Designing a minibinder against lipocalin-6

A tryptophan on a helix, next to a sheet bearing both oily and charged side chains, marks this site on epididymal-specific lipocalin-6 from Dipodomys. Every structure and binding effect here is inferred by computation, not observed in an experiment.

Target: MPGTLAGWLGRLDPNQLLGPWYVLAVASQEKNFVVEKNVRSIEGVMVTLTPENKLRVRSSLRRLDGCHQRTVELLKQESRWVFENPSLGVLDFRVLGTNFKDYAIIFMQLEQEDEAFSTVELYSRTAVASQEAMRLFTKWSKSLGFLSHEQVQLQEDLTCAHEIVQGVRSAL

Starting binder: EEEEEEEEEEEKSNGAFVKINKKFRSLLRKGKSSKEKKKNRKIARKFRDELIEKLRKDDYDDLEEIYEEFKREVQ

Here is the predicted structure of the unmutated complex.
């Protein structure tokens, strides 16, 4: 196989993650996921590097009352990125695999006193996942123990994703 | 019944990381203070790195040993 994953662990340059992404598929053990997964839409994500060398991940997703945005800032710790907030808990964010071009498989672990769960997300530079990207997402989701009903390809409503991925067009 | 039995077997065979990660979370909740809990979470992330590296290689051996090492390092 080409060596896209072979260089990942020791040498990943955060610059490979920067910029806009669509979230096209999700595997999750969050309590409400199975009930809500089929009404969730493709999400948008913008990854930037702050002046303090933190990874800023800003996302836009569809909620009942419109598009909702969330932002976390992550500190690099060895081969992963960690967000800590005493009131929100710990979010561990790491890349499981990528072709260093147009997709990445993201693992996240949230730990709180009253809630803890894992998710896997498919990040894609385009709104349509390649067969390679979907295969790797499915492989990691199964390997980590996500059941088939704990996985979903998100609905093709790009309204909220485009607020982040394309929607800077007329802020002038 | 037969479909339910197959689903349970798939869950057990493919759920090794989830089972061990659940044990990690259970142990982490028993920390005595917020400072101790944060220290133990950092230790847990190190051992999760080891678990994920084994899964990257399709290697399911010794996952329980990784948990036992984690258990010995936390208070």
């Amino acid at each position: 196989m080409p060596g896209t994953l072979a260089g990942w662990l020791g040498r990943l340059d955060p610059n490979q993650l920067l910029g806009p992404w669509y979230v096209l598929a999700v595997a999750s053990q969050e309590k409400n996921f199975v009930v809500e997964k089929n009404v969730r839409s493709i999400e948008g994500v913008m990854v930037t590097l702050t002046p303090e060398n933190k990874l800023r991940v800003r996302s836009s997703l569809r909620r009942l009352d419109g598009c909702h945005q969330r932002t976390v800032e992550l500190l690099k710790q060895e081969s992963r990125w960690v967000f800590e907030n005493p009131s929100l808990g710990v979010l561990d964010f790491r890349v499981l695999g990528t072709n260093f071009k147009d997709y990445a498989i993201i693992f996240m672990q949230l730990e709180q006193e009253d809630e803890a769960f894992s998710t896997v997300e498919l990040y894609s530079r385009t709104a349509v996942a390649s067969q390679e990207a979907m295969r790797l997402f499915t492989k990691w989701s199964k390997s980590l123990g996500f059941l088939s009903h704990e996985q979903v390809q998100l609905q093709e409503d790009l309204t909220c994703a485009h607020e982040i991925v394309q929607g800077v067009r007329s802020a002038l | 019944e037969e479909e339910e039995e197959e689903e349970e077997e798939e869950e057990k065979s493919n759920g090794a990381f989830v089972k061990i990660n659940k044990k990690f979370r259970s142990l982490l909740r028993k920390g005595k203070s917020s400072k101790e809990k944060k220290k133990n979470r950092k230790i847990a992330r190190k051992f999760r790195d080891e678990l994920i590296e084994k899964l990257r290689k399709d290697d399911y051996d010794d996952l329980e040993e990784i948990y036992e090492e984690f258990k010995r390092e936390v208070q």

The 75-residue starting binder is the first lead. Its Ile52, Leu55 and Arg56, all on helix 2, meet that tryptophan, the target's Trp140. All changes are to the binder.

Would E53F leave the binder binding any differently from the current lead? Prediction: yes, more weakly. Glu53, on helix 2, only grazes the target's Leu9. The phenylalanine mutant cannot be placed reliably, so contacts do not explain the loss.

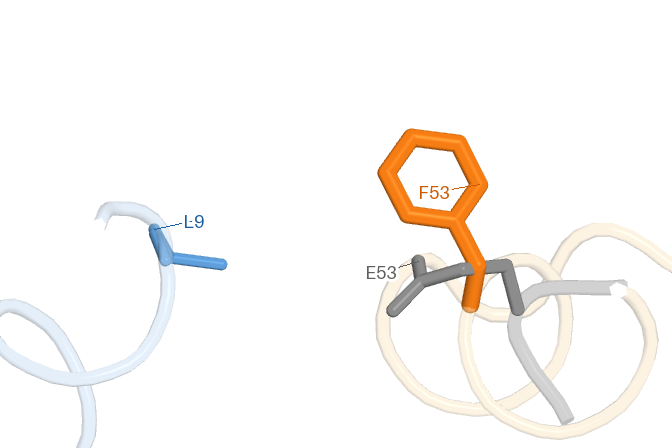
E53F near the target's Leu9, with the old side chain gray, the new one orange and the target's residues blue. Each close-up shows one of several predicted models, with close polar atoms joined by dashes; the description keeps to bonds found in a majority of the models.

What do E8R, E11R and D49E do to binding? Prediction: they impair it. Positions 8 and 11, on helix 1, stay clear of the target. On helix 2, Asp49 forms a salt bridge with the target's Arg94, and the longer glutamate also reaches Arg80 as the binder moves. The added bridge is not enough, and no single change can be blamed.

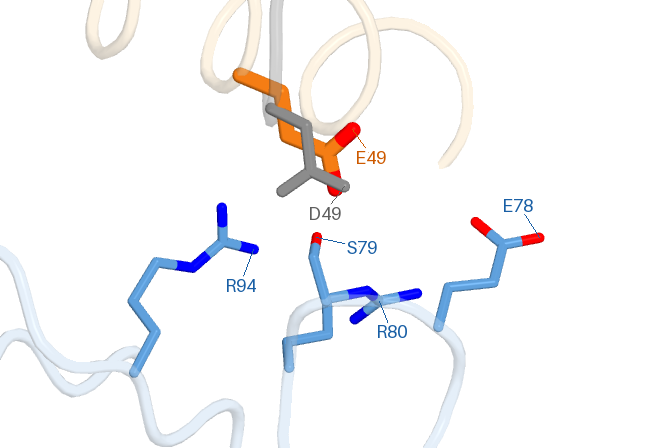
D49E with the target's Arg80 and Arg94.

Relative to the current lead, would R45N, I52E and R56W raise or lower binding? Prediction: most likely lower it, by a lot. Arg45, on helix 2, pairs with the target's Glu84, while Ile52 nestles among its Arg94, Leu96, Phe107 and Trp140. The mutant has no dependable placement. Burying a charge in that largely oily patch is a plausible cost, though the other changes may contribute.

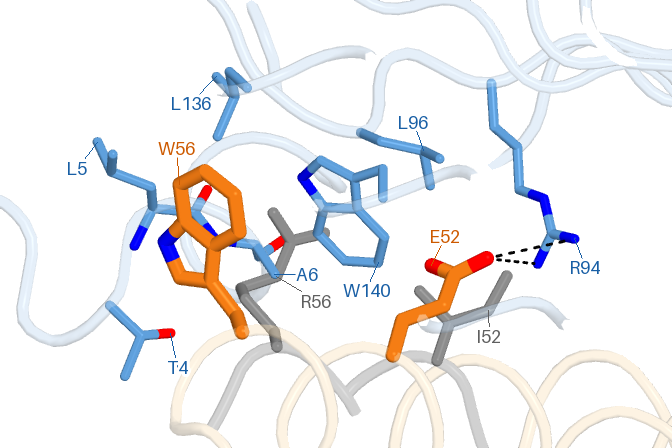
R56W and I52E with the target's Leu5, Arg94, Leu96 and Trp140.

Would E53L make any difference? Prediction: yes, weaker binding. As with phenylalanine, the light touch on the target's Leu9 gives way to an uncertain placement. This peripheral position seems not to welcome a hydrophobic side chain.

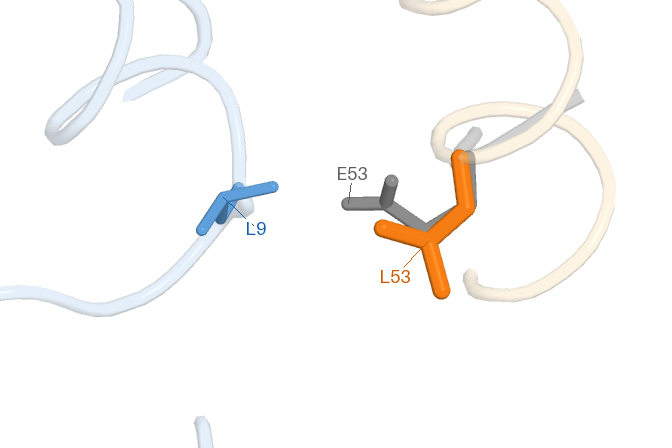
E53L beside the target's Leu9.

How do D49Q, I52Q and L55H affect binding? Prediction: they impair it severely. They remove the charge that pairs with the target's Arg94 and make two aliphatic neighbours of its Trp140 polar. Either could hurt, but no trustworthy complex emerges to tell them apart.

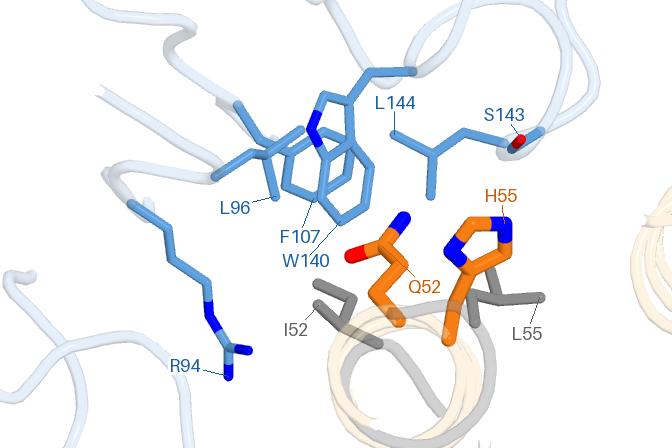
I52Q and L55H with the target's Leu96, Phe107, Trp140 and Leu144.

Would R45Q raise or lower binding? Prediction: lower it, most likely. Arg45 sits close to the target's like-charged Arg80 but bridges to its Glu84. Glutamine rests against Arg80 with neither the repulsion nor the bridge, suggesting that the bridge is worth more here.

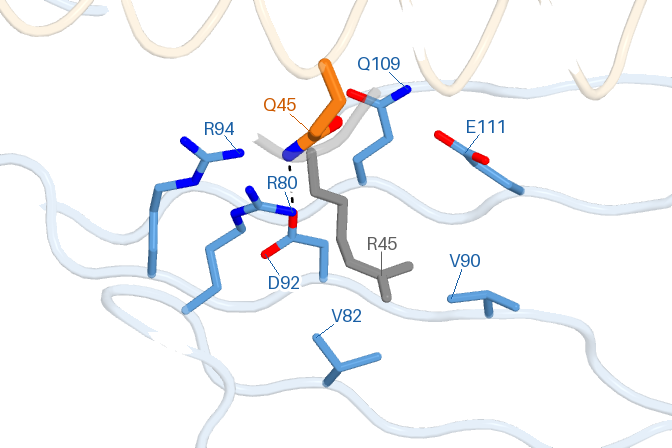
R45Q with the target's Arg80 and nearby sheet residues.

Would L28H, K46Q and I52W alter binding? Prediction: yes, it becomes far weaker. Leu28 on helix 1 and Lys46 on helix 2 have no lasting target contacts. Tryptophan may be too bulky for the space Ile52 fills beside the target's Phe107 and Trp140, but the mutant's placement is too uncertain to show this.

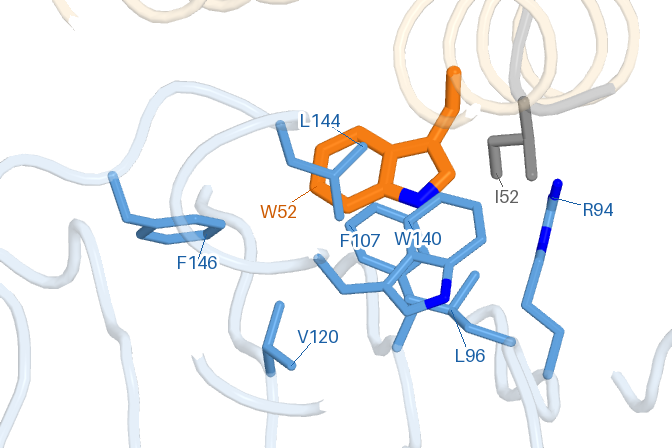
I52W, laid onto the earlier design's pose, with the target's Leu96, Phe107 and Trp140.

What does N14S do to binding? Prediction: it impairs it. Asn14, on helix 1, brushes the target's Lys142 and Ser143, whereas serine settles against Ser143 alone. These contacts offer no clear reason for the decline.

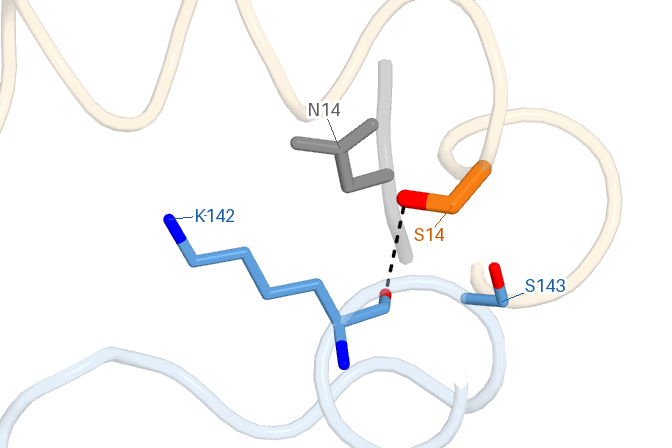
N14S with the target's Lys142 and Ser143.

Would E7Q, D49S and E53D raise or lower binding? Prediction: lower it, most likely. Position 7, on helix 1, loses its faint contact with the target's His149, as does position 53 with Leu9. Ser49 offers the target's Arg94 a hydrogen bond in place of a salt bridge. The binder moves, and its Arg41 gains a bridge to the target's Glu111, apparently too little to compensate.

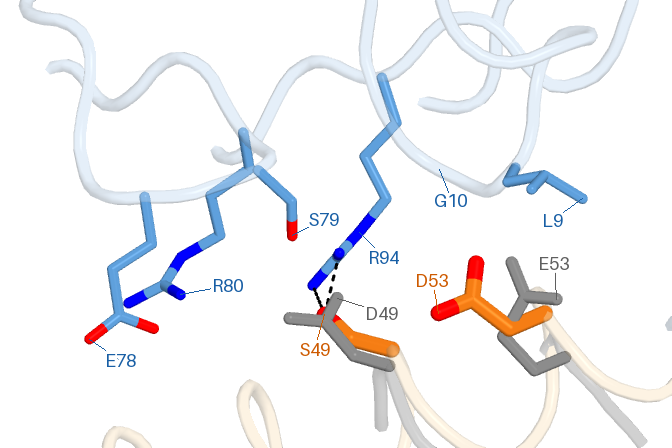
D49S and E53D with the target's Leu9, Arg80 and Arg94.

Would R25Q, F47Y and R56L leave binding any different? Prediction: yes, far stronger. Gln25, on helix 1, just reaches the target's Ala116, while position 47, on helix 2, stays out of contact. Arg56 lay against the target's Trp8, Leu9 and Trp140 and hydrogen-bonded to the Leu96 backbone; leucine meets Leu5 and Trp140 instead.

The binder resettles, drawing Ile52 away from the target's Arg94, Leu96 and Trp140. Its Asn21 gains a hydrogen bond to the target's Ser118, and its Arg41 a salt bridge to Glu111. The new seating may explain the gain, but no change earns the credit alone. All three pass into the new lead.

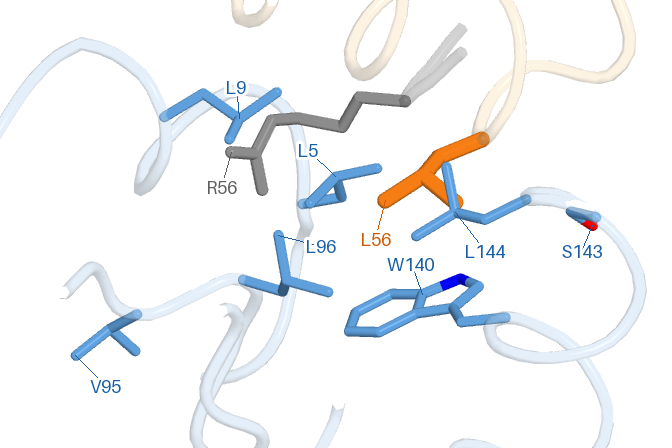
R56L with the target's Leu5, Leu9, Leu96 and Trp140.

What do N14L, V18N and K38P do to binding? Prediction: they impair it greatly. On helix 1, Asn14 contacts the target's Ser143, and Val18 its Gln29 and Gly145; Lys38 makes no stable contact. The mutant cannot be placed with confidence. Swapping polar and oily character may spoil the fit, and proline may disrupt helix 2.

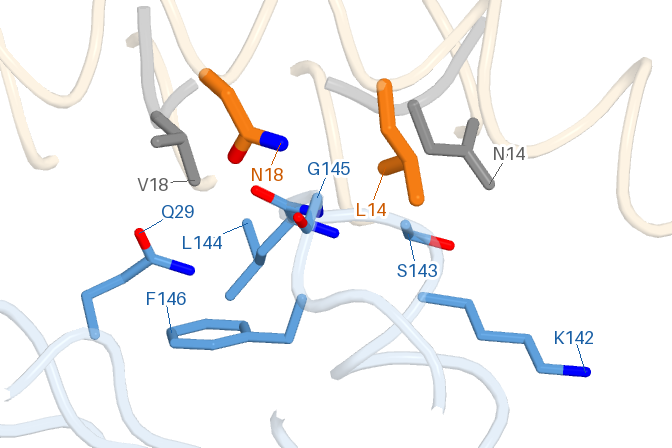
V18N and N14L, laid onto the earlier design's pose, with the target's Gln29, Ser143 and Gly145.

Relative to the current lead, would L56K raise or lower binding? Prediction: raise it, most likely. Lysine keeps the contact with the target's Trp140 and trades Leu5 for Leu96. Its slender carbon chain can plausibly line these residues while its charge stays in water. The binder's Leu55 also regains Trp140, and its Gln25 hydrogen-bonds to the target's Ala116 backbone. This mutant becomes the lead.

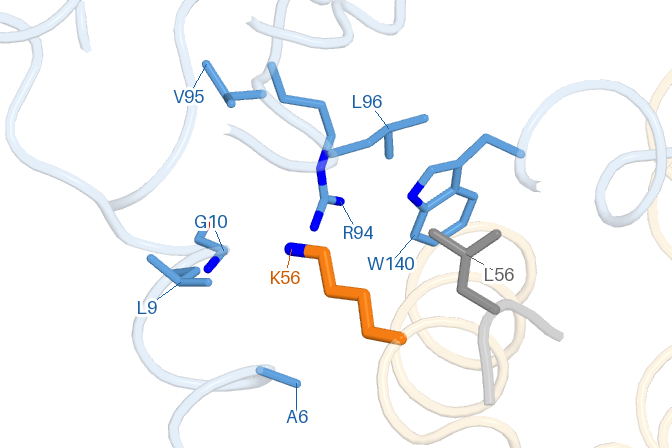
L56K with the target's Leu96 and Trp140.

Would V18A make any difference? Prediction: no, essentially none. Valine lies against the target's Gln29 and Gly145, while alanine only skims them and Leu144. Hydrogen bonds are both gained and lost elsewhere, so valine's extra bulk seems dispensable. The lead keeps Val18.

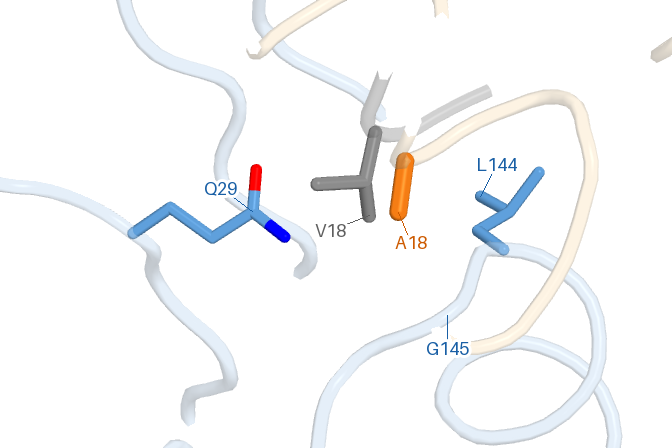
V18A with the target's Gln29, Leu144 and Gly145.

What does L55A do to binding? Prediction: it impairs it sharply. Leu55 spans the target's Trp140, Ser143 and Leu144, but alanine reaches only Trp140. The binder slips, and despite new contacts early in helix 1, its Phe17 leaves the target's Phe107 and Leu144. This lone change suggests that leucine steadies the whole hydrophobic core.

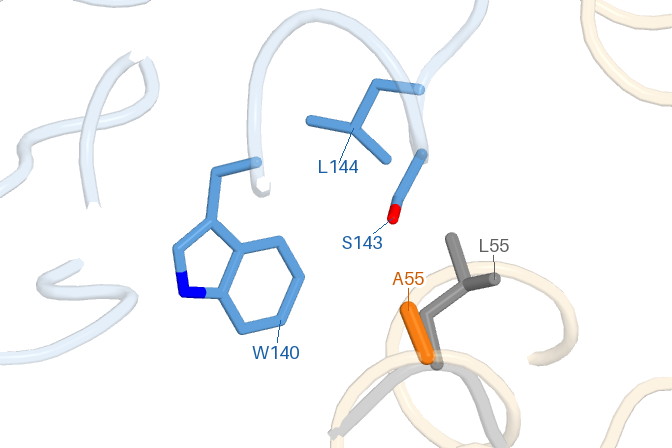
L55A with the target's Trp140, Ser143 and Leu144.

Would V18L, F24Y and L55F raise or lower binding? Prediction: most likely lower it, and by a wide margin. The binder sits differently, with Leu18 out of contact. On helix 1, Phe24 lay against the target's Glu111 and Ala116, whereas tyrosine only skims Phe107, Gln109 and Ser118. Phe55 keeps the target's Trp140 and Ser143 but trades Leu144 for Lys139. Larger side chains may not fit the earlier seating, though their effects cannot be separated.

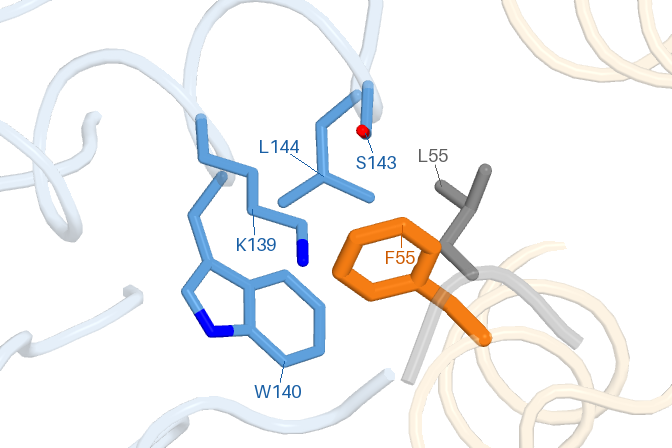
L55F with the target's Lys139, Trp140, Ser143 and Leu144.

Would R41N, R45I and K56R leave binding any different? Prediction: yes, much weaker. Asn41, on helix 2, still touches the target's Glu111 but loses the salt bridge. Ile45 sheds the repulsion with the target's Arg80 and adds contact with Val82 and Asp92, while Arg56 trades Leu96 for Trp8. The binder moves, its Phe17 leaving the target's Phe107 and its Phe24 leaving Glu111 and Ala116. These losses probably outweigh the new packing.

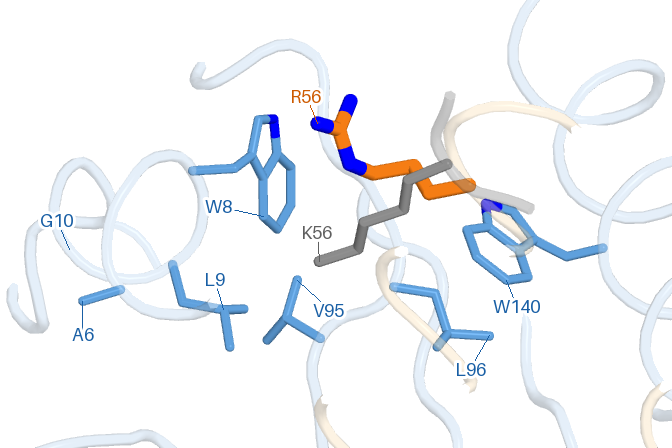
K56R with the target's Trp8, Leu96 and Trp140.

The best design overall carries R25Q, F47Y and R56K, the last reached by way of leucine. It is predicted to bind far better than the start, with a confidently modelled interface.

Final binder: EEEEEEEEEEEKSNGAFVKINKKFQSLLRKGKSSKEKKKNRKIARKYRDELIEKLKKDDYDDLEEIYEEFKREVQ

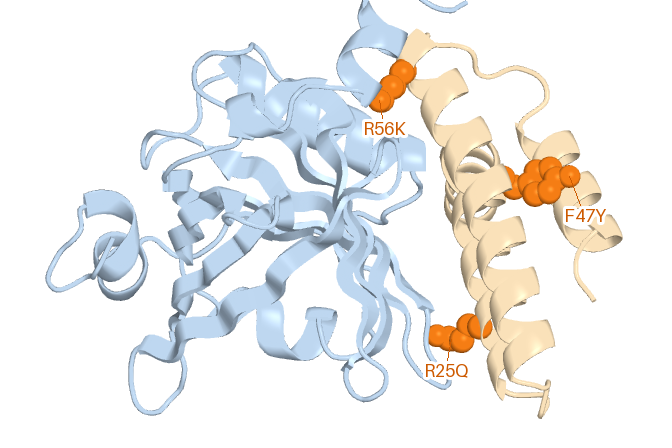
The final complex, with the target pale blue, the binder pale orange and the side chains that differ from the start as orange spheres.

The predictions favor a snug hydrophobic core over the target's Phe107, Trp140 and Leu144, supplied by the binder's Phe17, Ile52 and above all Leu55. At binder position 56, lysine beats leucine beside the target's Leu96 and Trp140. Around this core, the favored design matches charges: binder Asp49 with target Arg80 and Arg94, Arg41 and Arg48 with Glu111, Lys37 with Glu113, and Asp58 with Lys139. Helix 1 adds Phe24 against the target's Glu111 and Ala116, with Asn14, Asn21 and Gln25 as hydrogen-bonding partners. Position 18 accepts valine or alanine.

On the binder, the predictions argue against alanine at 55, large hydrophobic side chains at 53, glutamine at 45 and serine at 14. Polar or bulkier replacements at 52 and 55 also look unfavorable, though they appear only alongside other changes.